# Binder edits against BamE

BamE is a lipoprotein of the machinery that assembles outer membrane proteins in Pseudomonadota. The site considered here was one of its β-strands and the glycine-rich loop that follows. All structures and outcomes were computed, not measured, with each effect obtained by comparing predicted interfaces.

Target sequence: MKMWLAVLLVLGVSACATRPPIAPGQSAVQVRSEHGAPTRIIVLPGGGELWQYATQPFGTTFVQVKFDATGQVVETWDGLAADRLARIRPGMTVVQVIDQLGPQRSVEHFSLSGETVYDWNISNIGNPGTATYFNVHFRDEVVLRTSTTYEYPRDGRFFGGFGIGGGSGSGVGIGINIGIGTR

Starting binder: MTVTETDARVVEVPSSKADAWVLVITTDGVPYLIRAPPSALARLRVGDTVRLALDDDGEVVRFRIIRDN

Backbone model:
Amino acid sequence: MKMWLAVLLVLGVSACATRPPIAPGQSAVQVRSEHGAPTRIIVLPGGGELWQYATQPFGTTFVQVKFDATGQVVETWDGLAADRLARIRPGMTVVQVIDQLGPQRSVEHFSLSGETVYDWNISNIGNPGTATYFNVHFRDEVVLRTSTTYEYPRDGRFFGGFGIGGGSGSGVGIGINIGIGTR
Amino acid sequence: MTVTETDARVVEVPSSKADAWVLVITTDGVPYLIRAPPSALARLRVGDTVRLALDDDGEVVRFRIIRDN
């Protein structure tokens, strides 16, 4: 019984992999039915709602859906789209950045500089096999600057790289000889 | 597996349509060769800072190009 139900559900679910985009005029019931429960709901002044769909650390989007007081979509956007990332400017607070970009993927603190860096996984269109991170550098809890990280994993068929020392063990396995003892 | 991160500066970027070795030097003066795909070769410039992730054997398991916006 349960195995056959699971098989039928899998076959039926493949047709649901492409859900309609969220559009102005849609009801909250429709959005929830097609896209699921939001990660967070913010009640707006005047009786509307802002629904947030957070996907970090593994996803690359932060879809936000604004509803008016009648429960209809009036606006939707991706907080991690390029034009939205460009709105992050020096002097913004941590709260302001999180409200716009959603929860971060990770945070790293640098004691010597006093910087704290939040990052988000973002779209890597045009860079298959890589990850791209948007970084916001804070000092004293305000934005100092932003940067972008392009991460390249090791090629699975070959070494990703190695150190070329002056003393020992260098040059193994790739046939490149830069000269052990170059000093 | 423990991963150690270290910063290095790009010294030489080959012109290649295939994966190629890029020469970088750490702040401690240790040269590394990193295997870079064509998309990275097109992005890398001499003088760029890259962050290397090294495994326990000293092999580069990934690298990052960090670019100010």

In the starting model, the binder's fifth strand paired with the target from T148 to R154, while its third strand lay against the loop at G160 to I164. Each variant was compared with the parent sequence, meaning the best design up to that point.

## V61A

In this model, V61A appeared to leave the binder worse at binding the target. Binder V61 had made a backbone hydrogen bond with target R154, and the alanine variant had no reliable pose. Valine favors β-structure more than alanine does, so it may have steadied the pairing strand.

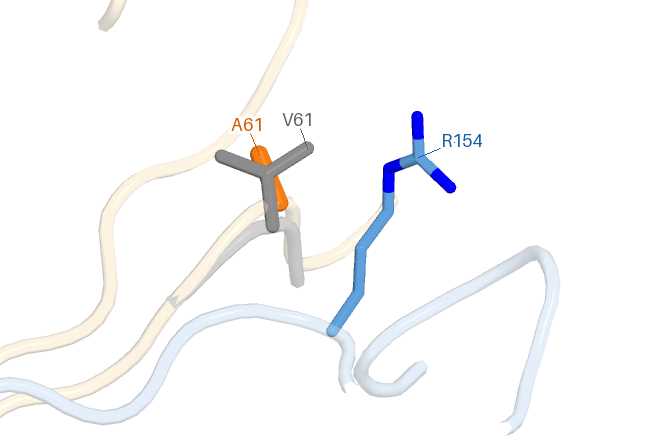
V61A beside target R154, with the old side chain gray, the new one orange and target residues blue. Dashes in these pictures mark polar contacts in a single prediction; some don't hold up in repeat predictions, and the text doesn't count them.

## F63Y

The predicted effect of F63Y on binding was negative. Either ring, on the fifth strand, packed against target Y152 with the backbone hydrogen bond intact. The pose shifted, however: binder R35 gained a salt bridge to target D155, while binder W21, P31 and Y32 lost contacts with target F162 and I164. Those losses may have outweighed the gains.

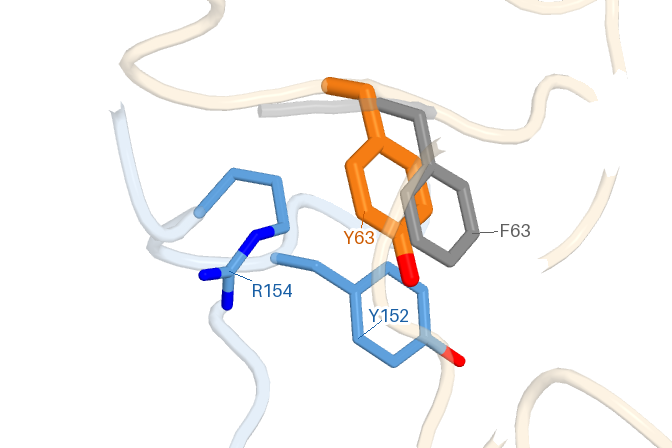
F63Y with target Y152 and R154.

## R35W

For R35W, the model computed weaker binding. This third-strand position kept its backbone hydrogen bond to target G160, but its packing moved from G160 to F159 as the pose shifted. The new aromatic contact apparently did not compensate for replacing a flexible, charged side chain.

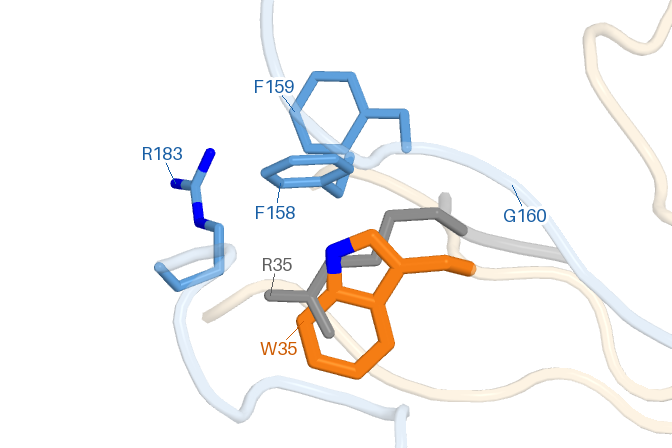
R35W with target F158, F159, G160 and R183.

## D7P

D7P appeared to leave the modelled binder better at binding, and it was carried forward. Neither residue at this first-strand position had a stable contact with the target. In the new pose, binder W21 moved from target F162 to G156 and R157, binder V30 met F158, and binder P31 left I164. Proline restricts the backbone, so the benefit was presumably indirect.

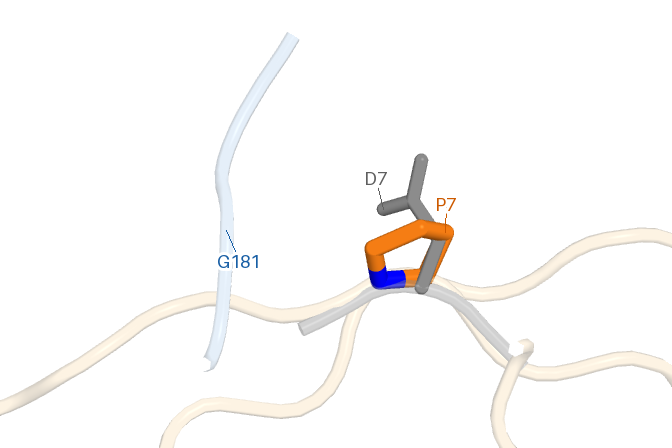
D7P with target G181, the old binder overlaid on the new pose.

## F63Y on the D7P background

This time, the predicted effect of F63Y was positive, and the edit joined the parent sequence. Tyrosine again preserved the packing and backbone bond with target Y152, while the pose shifted and the parent's salt bridge from binder R35 to target D155 disappeared. These contacts do not explain the gain, but the reversal shows that an edit's value can depend on its background.

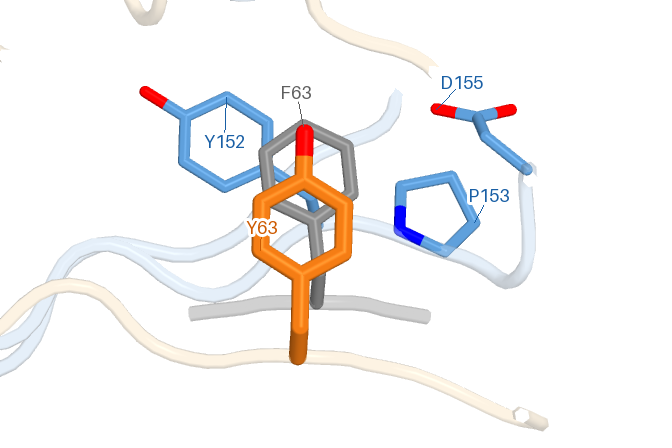
F63Y with target Y152, P153 and D155.

## R62G

Much weaker binding was computed for R62G. On the fifth strand, arginine had packed against target E151 and formed a salt bridge with it. Glycine lost both, gaining a backbone hydrogen bond to target R154. Removing the charge pair while loosening the strand probably accounted for the drop.

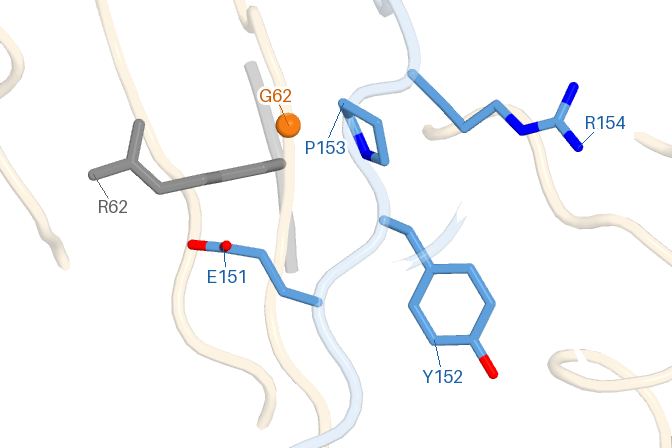
R62G with target E151, Y152, P153 and R154.

## V11T

In the model, V11T left the binder about as good at binding as before, and it was not kept. Neither residue at this first-strand position engaged the target consistently, and their similar branched shapes probably made the swap easy to accommodate.

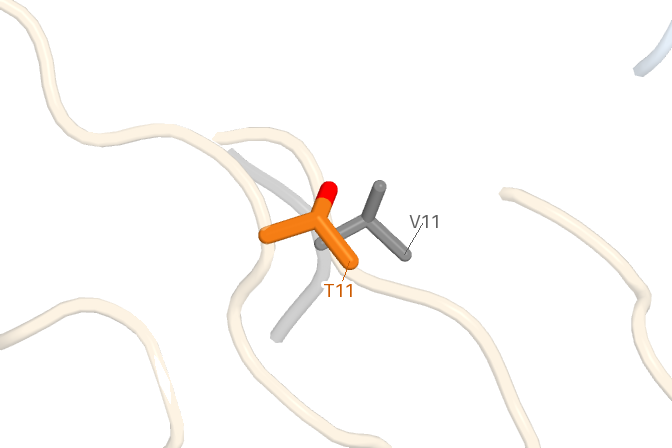
V11T, with no target residue near enough to draw.

## E59D

The effect of E59D on predicted binding was negative. The binder's loop glutamate had only grazed target G156, R157 and F158, and the shorter aspartate made no lasting contact. Binder W21 also lost target G156, and binder S39 its hydrogen bond to target N127. Keeping the charge was evidently not enough.

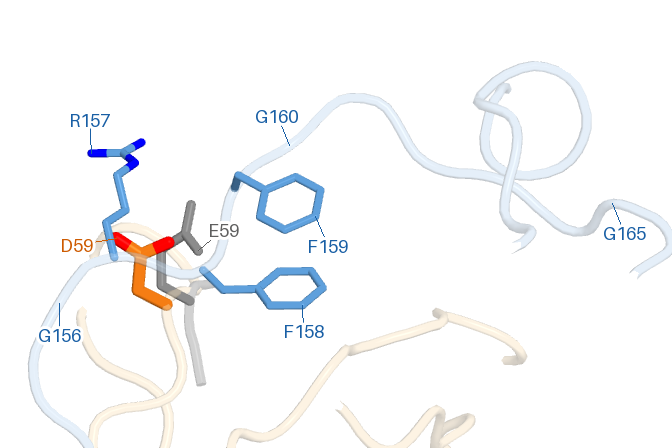
E59D with target G156 to G160 and G165.

## P37F

For P37F, computed binding was far weaker. Both residues packed on target Y152 from a binder loop, but the pose moved and binder W21 lost target G156. Proline may have shaped the turn into the binder's helix in a way that the bulkier phenylalanine could not.

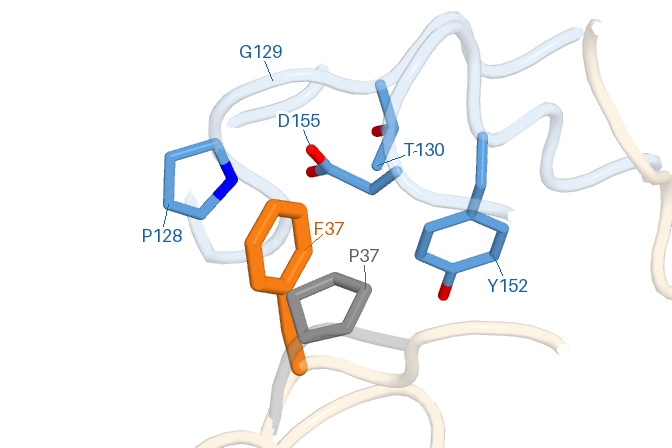
P37F with target P128, G129, T130, Y152 and D155.

## E59R

E59R appeared to make the modelled binder worse at binding. Arginine kept none of glutamate's light contacts with the target loop, and binder W21 again left target G156. Charge reversal alone is an incomplete explanation, since aspartate had also fared worse.

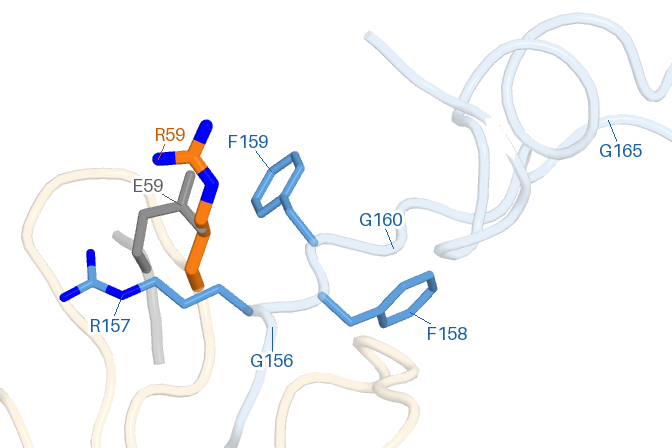
E59R with target G156 to G160 and G165.

## A36E

The predicted effect of A36E was strongly negative. This third-strand alanine had no regular target contact, and glutamate merely brushed target F158. Binder W21 and P31 returned to target F162 and I164, while the binder's helix lost the packing of A40 on target Y152 and R43 on Y150. The larger, charged side chain may have unseated that helix.

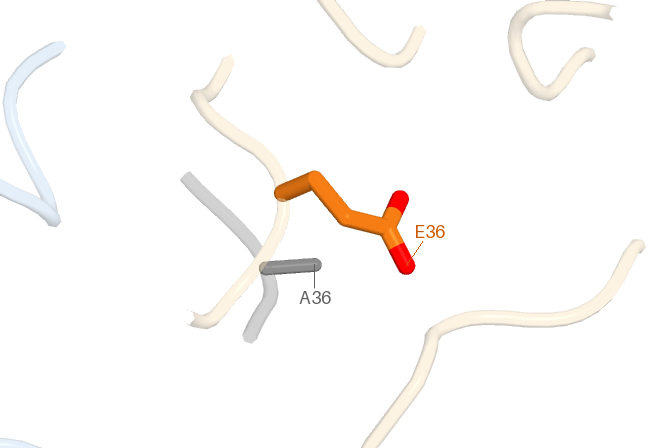
A36E, with no target residue close enough to show.

## R64Y

Weaker binding was computed for R64Y. The fifth-strand arginine had packed on target T149 and E151 and formed a salt bridge with E151, although it lay near the like-charged target R105. Tyrosine kept only the packing. Binder R62 also lost its bridge to E151, leaving that acid without either partner, which may explain the decline.

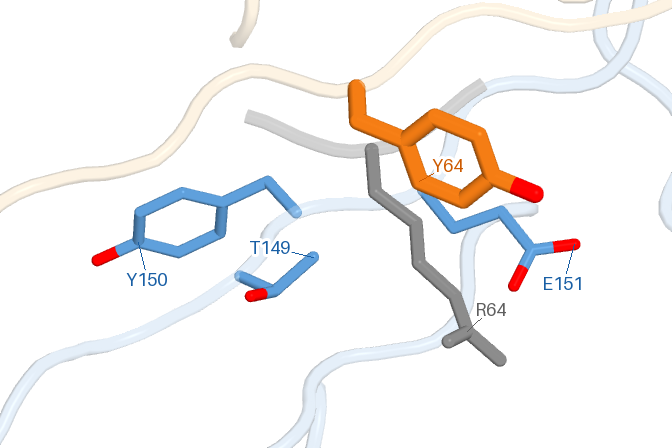
R64Y with target T149, Y150 and E151.

## E59M

In this model, E59M left the binder worse at binding. Methionine packed on target F162 in place of glutamate's glancing loop contacts. All three replacements for E59 shifted the pose and separated binder W21 from target G156, suggesting that glutamate helped hold this arrangement.

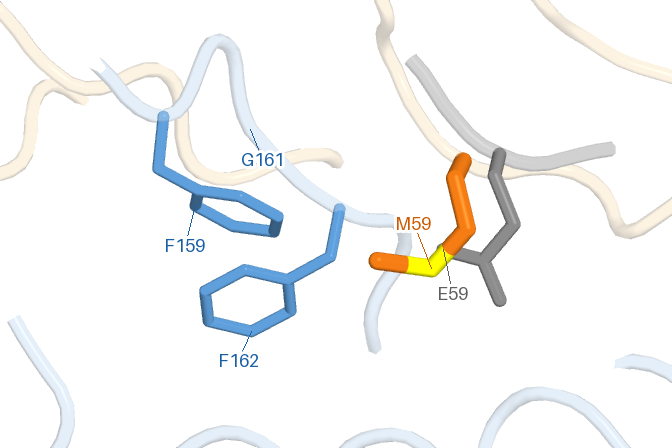
E59M with target F159, G161 and F162, the old binder overlaid on the new pose.

## R64F

The predicted effect of R64F was roughly neutral, and the parent sequence stayed unchanged. Like tyrosine, phenylalanine packed on target T149 and E151, giving up both the salt bridge and the proximity of like charges. Here, however, binder R62 kept its bridge, and binder A40 gained a hydrogen bond from its backbone to target Y152. One bridge to E151 may therefore have sufficed.

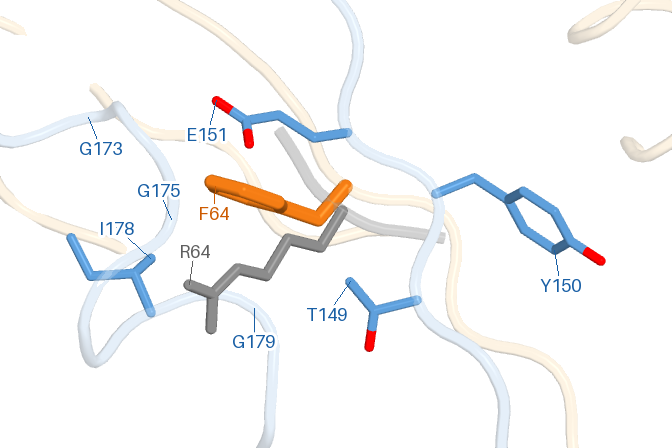
R64F with target T149, Y150, E151, G173, G175, I178 and G179.

## P31Q

For P31Q, the model computed weaker binding. The third-strand proline had only skimmed target G160, whereas glutamine formed backbone hydrogen bonds with F159 and G160 and packed along F159 to G161. The pose shifted, and binder S39 lost its bond to target N127. Gripping this probably flexible loop may have cost more than it returned.

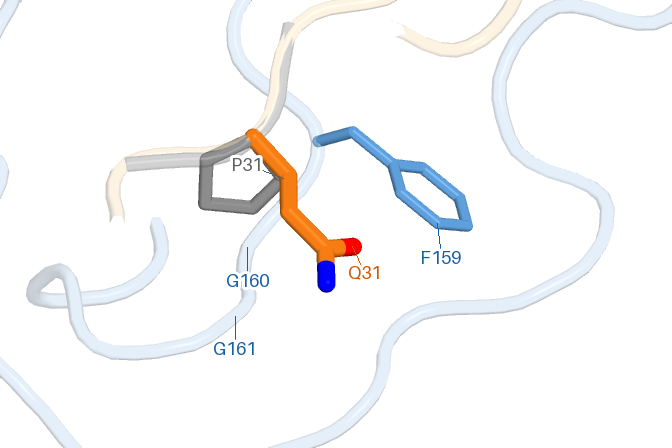
P31Q with target F159, G160 and G161, the old binder overlaid on the new pose.

## I65L

I65L appeared to leave the modelled binder far worse at binding. Leucine retained the fifth strand's backbone bond to target Y150 but lost isoleucine's packing on Y152, and binder R64 lost its bridge to target E151. Isoleucine's β-branched shape probably suited both the strand and the neighboring aromatic ring.

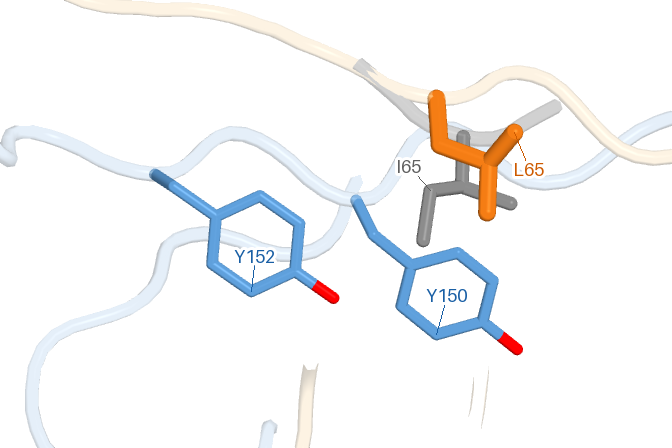
I65L with target Y150 and Y152.

## What the predictions favor

The best design was D7P+F63Y, predicted to bind far better than the starting binder and with a confidently modelled interface.

Final binder: MTVTETPARVVEVPSSKADAWVLVITTDGVPYLIRAPPSALARLRVGDTVRLALDDDGEVVRYRIIRDN

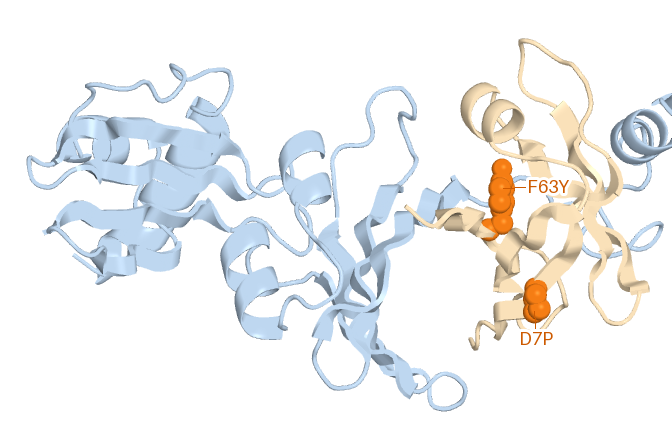
The final complex, with the target pale blue, the binder pale orange and the changed side chains as orange spheres.

The predictions favored strand pairing, with binder V61, Y63, I65, R67 and N69 bonded to the backbones of target R154, Y152, Y150, T148 and T146, respectively. β-branched side chains were preferred at binder positions 61 and 65. Target Y152 was the main packing partner, surrounded by binder P37, A40, Y63 and I65 and hydrogen-bonded to R43. Tyrosine at 63 helped only alongside proline at 7.

Target E151 appeared to want a positive partner, particularly binder R62, while position 64 tolerated phenylalanine but not tyrosine. Binder D68 paired with target R145, although that contact was never tested by an edit.

The predictions argued against glycine in the pairing strand, bulkier residues at binder positions 35 to 37, and the tested replacements for E59. They also gave no reward for the added contacts that glutamine at 31 or methionine at 59 made with the target's glycine-rich loop.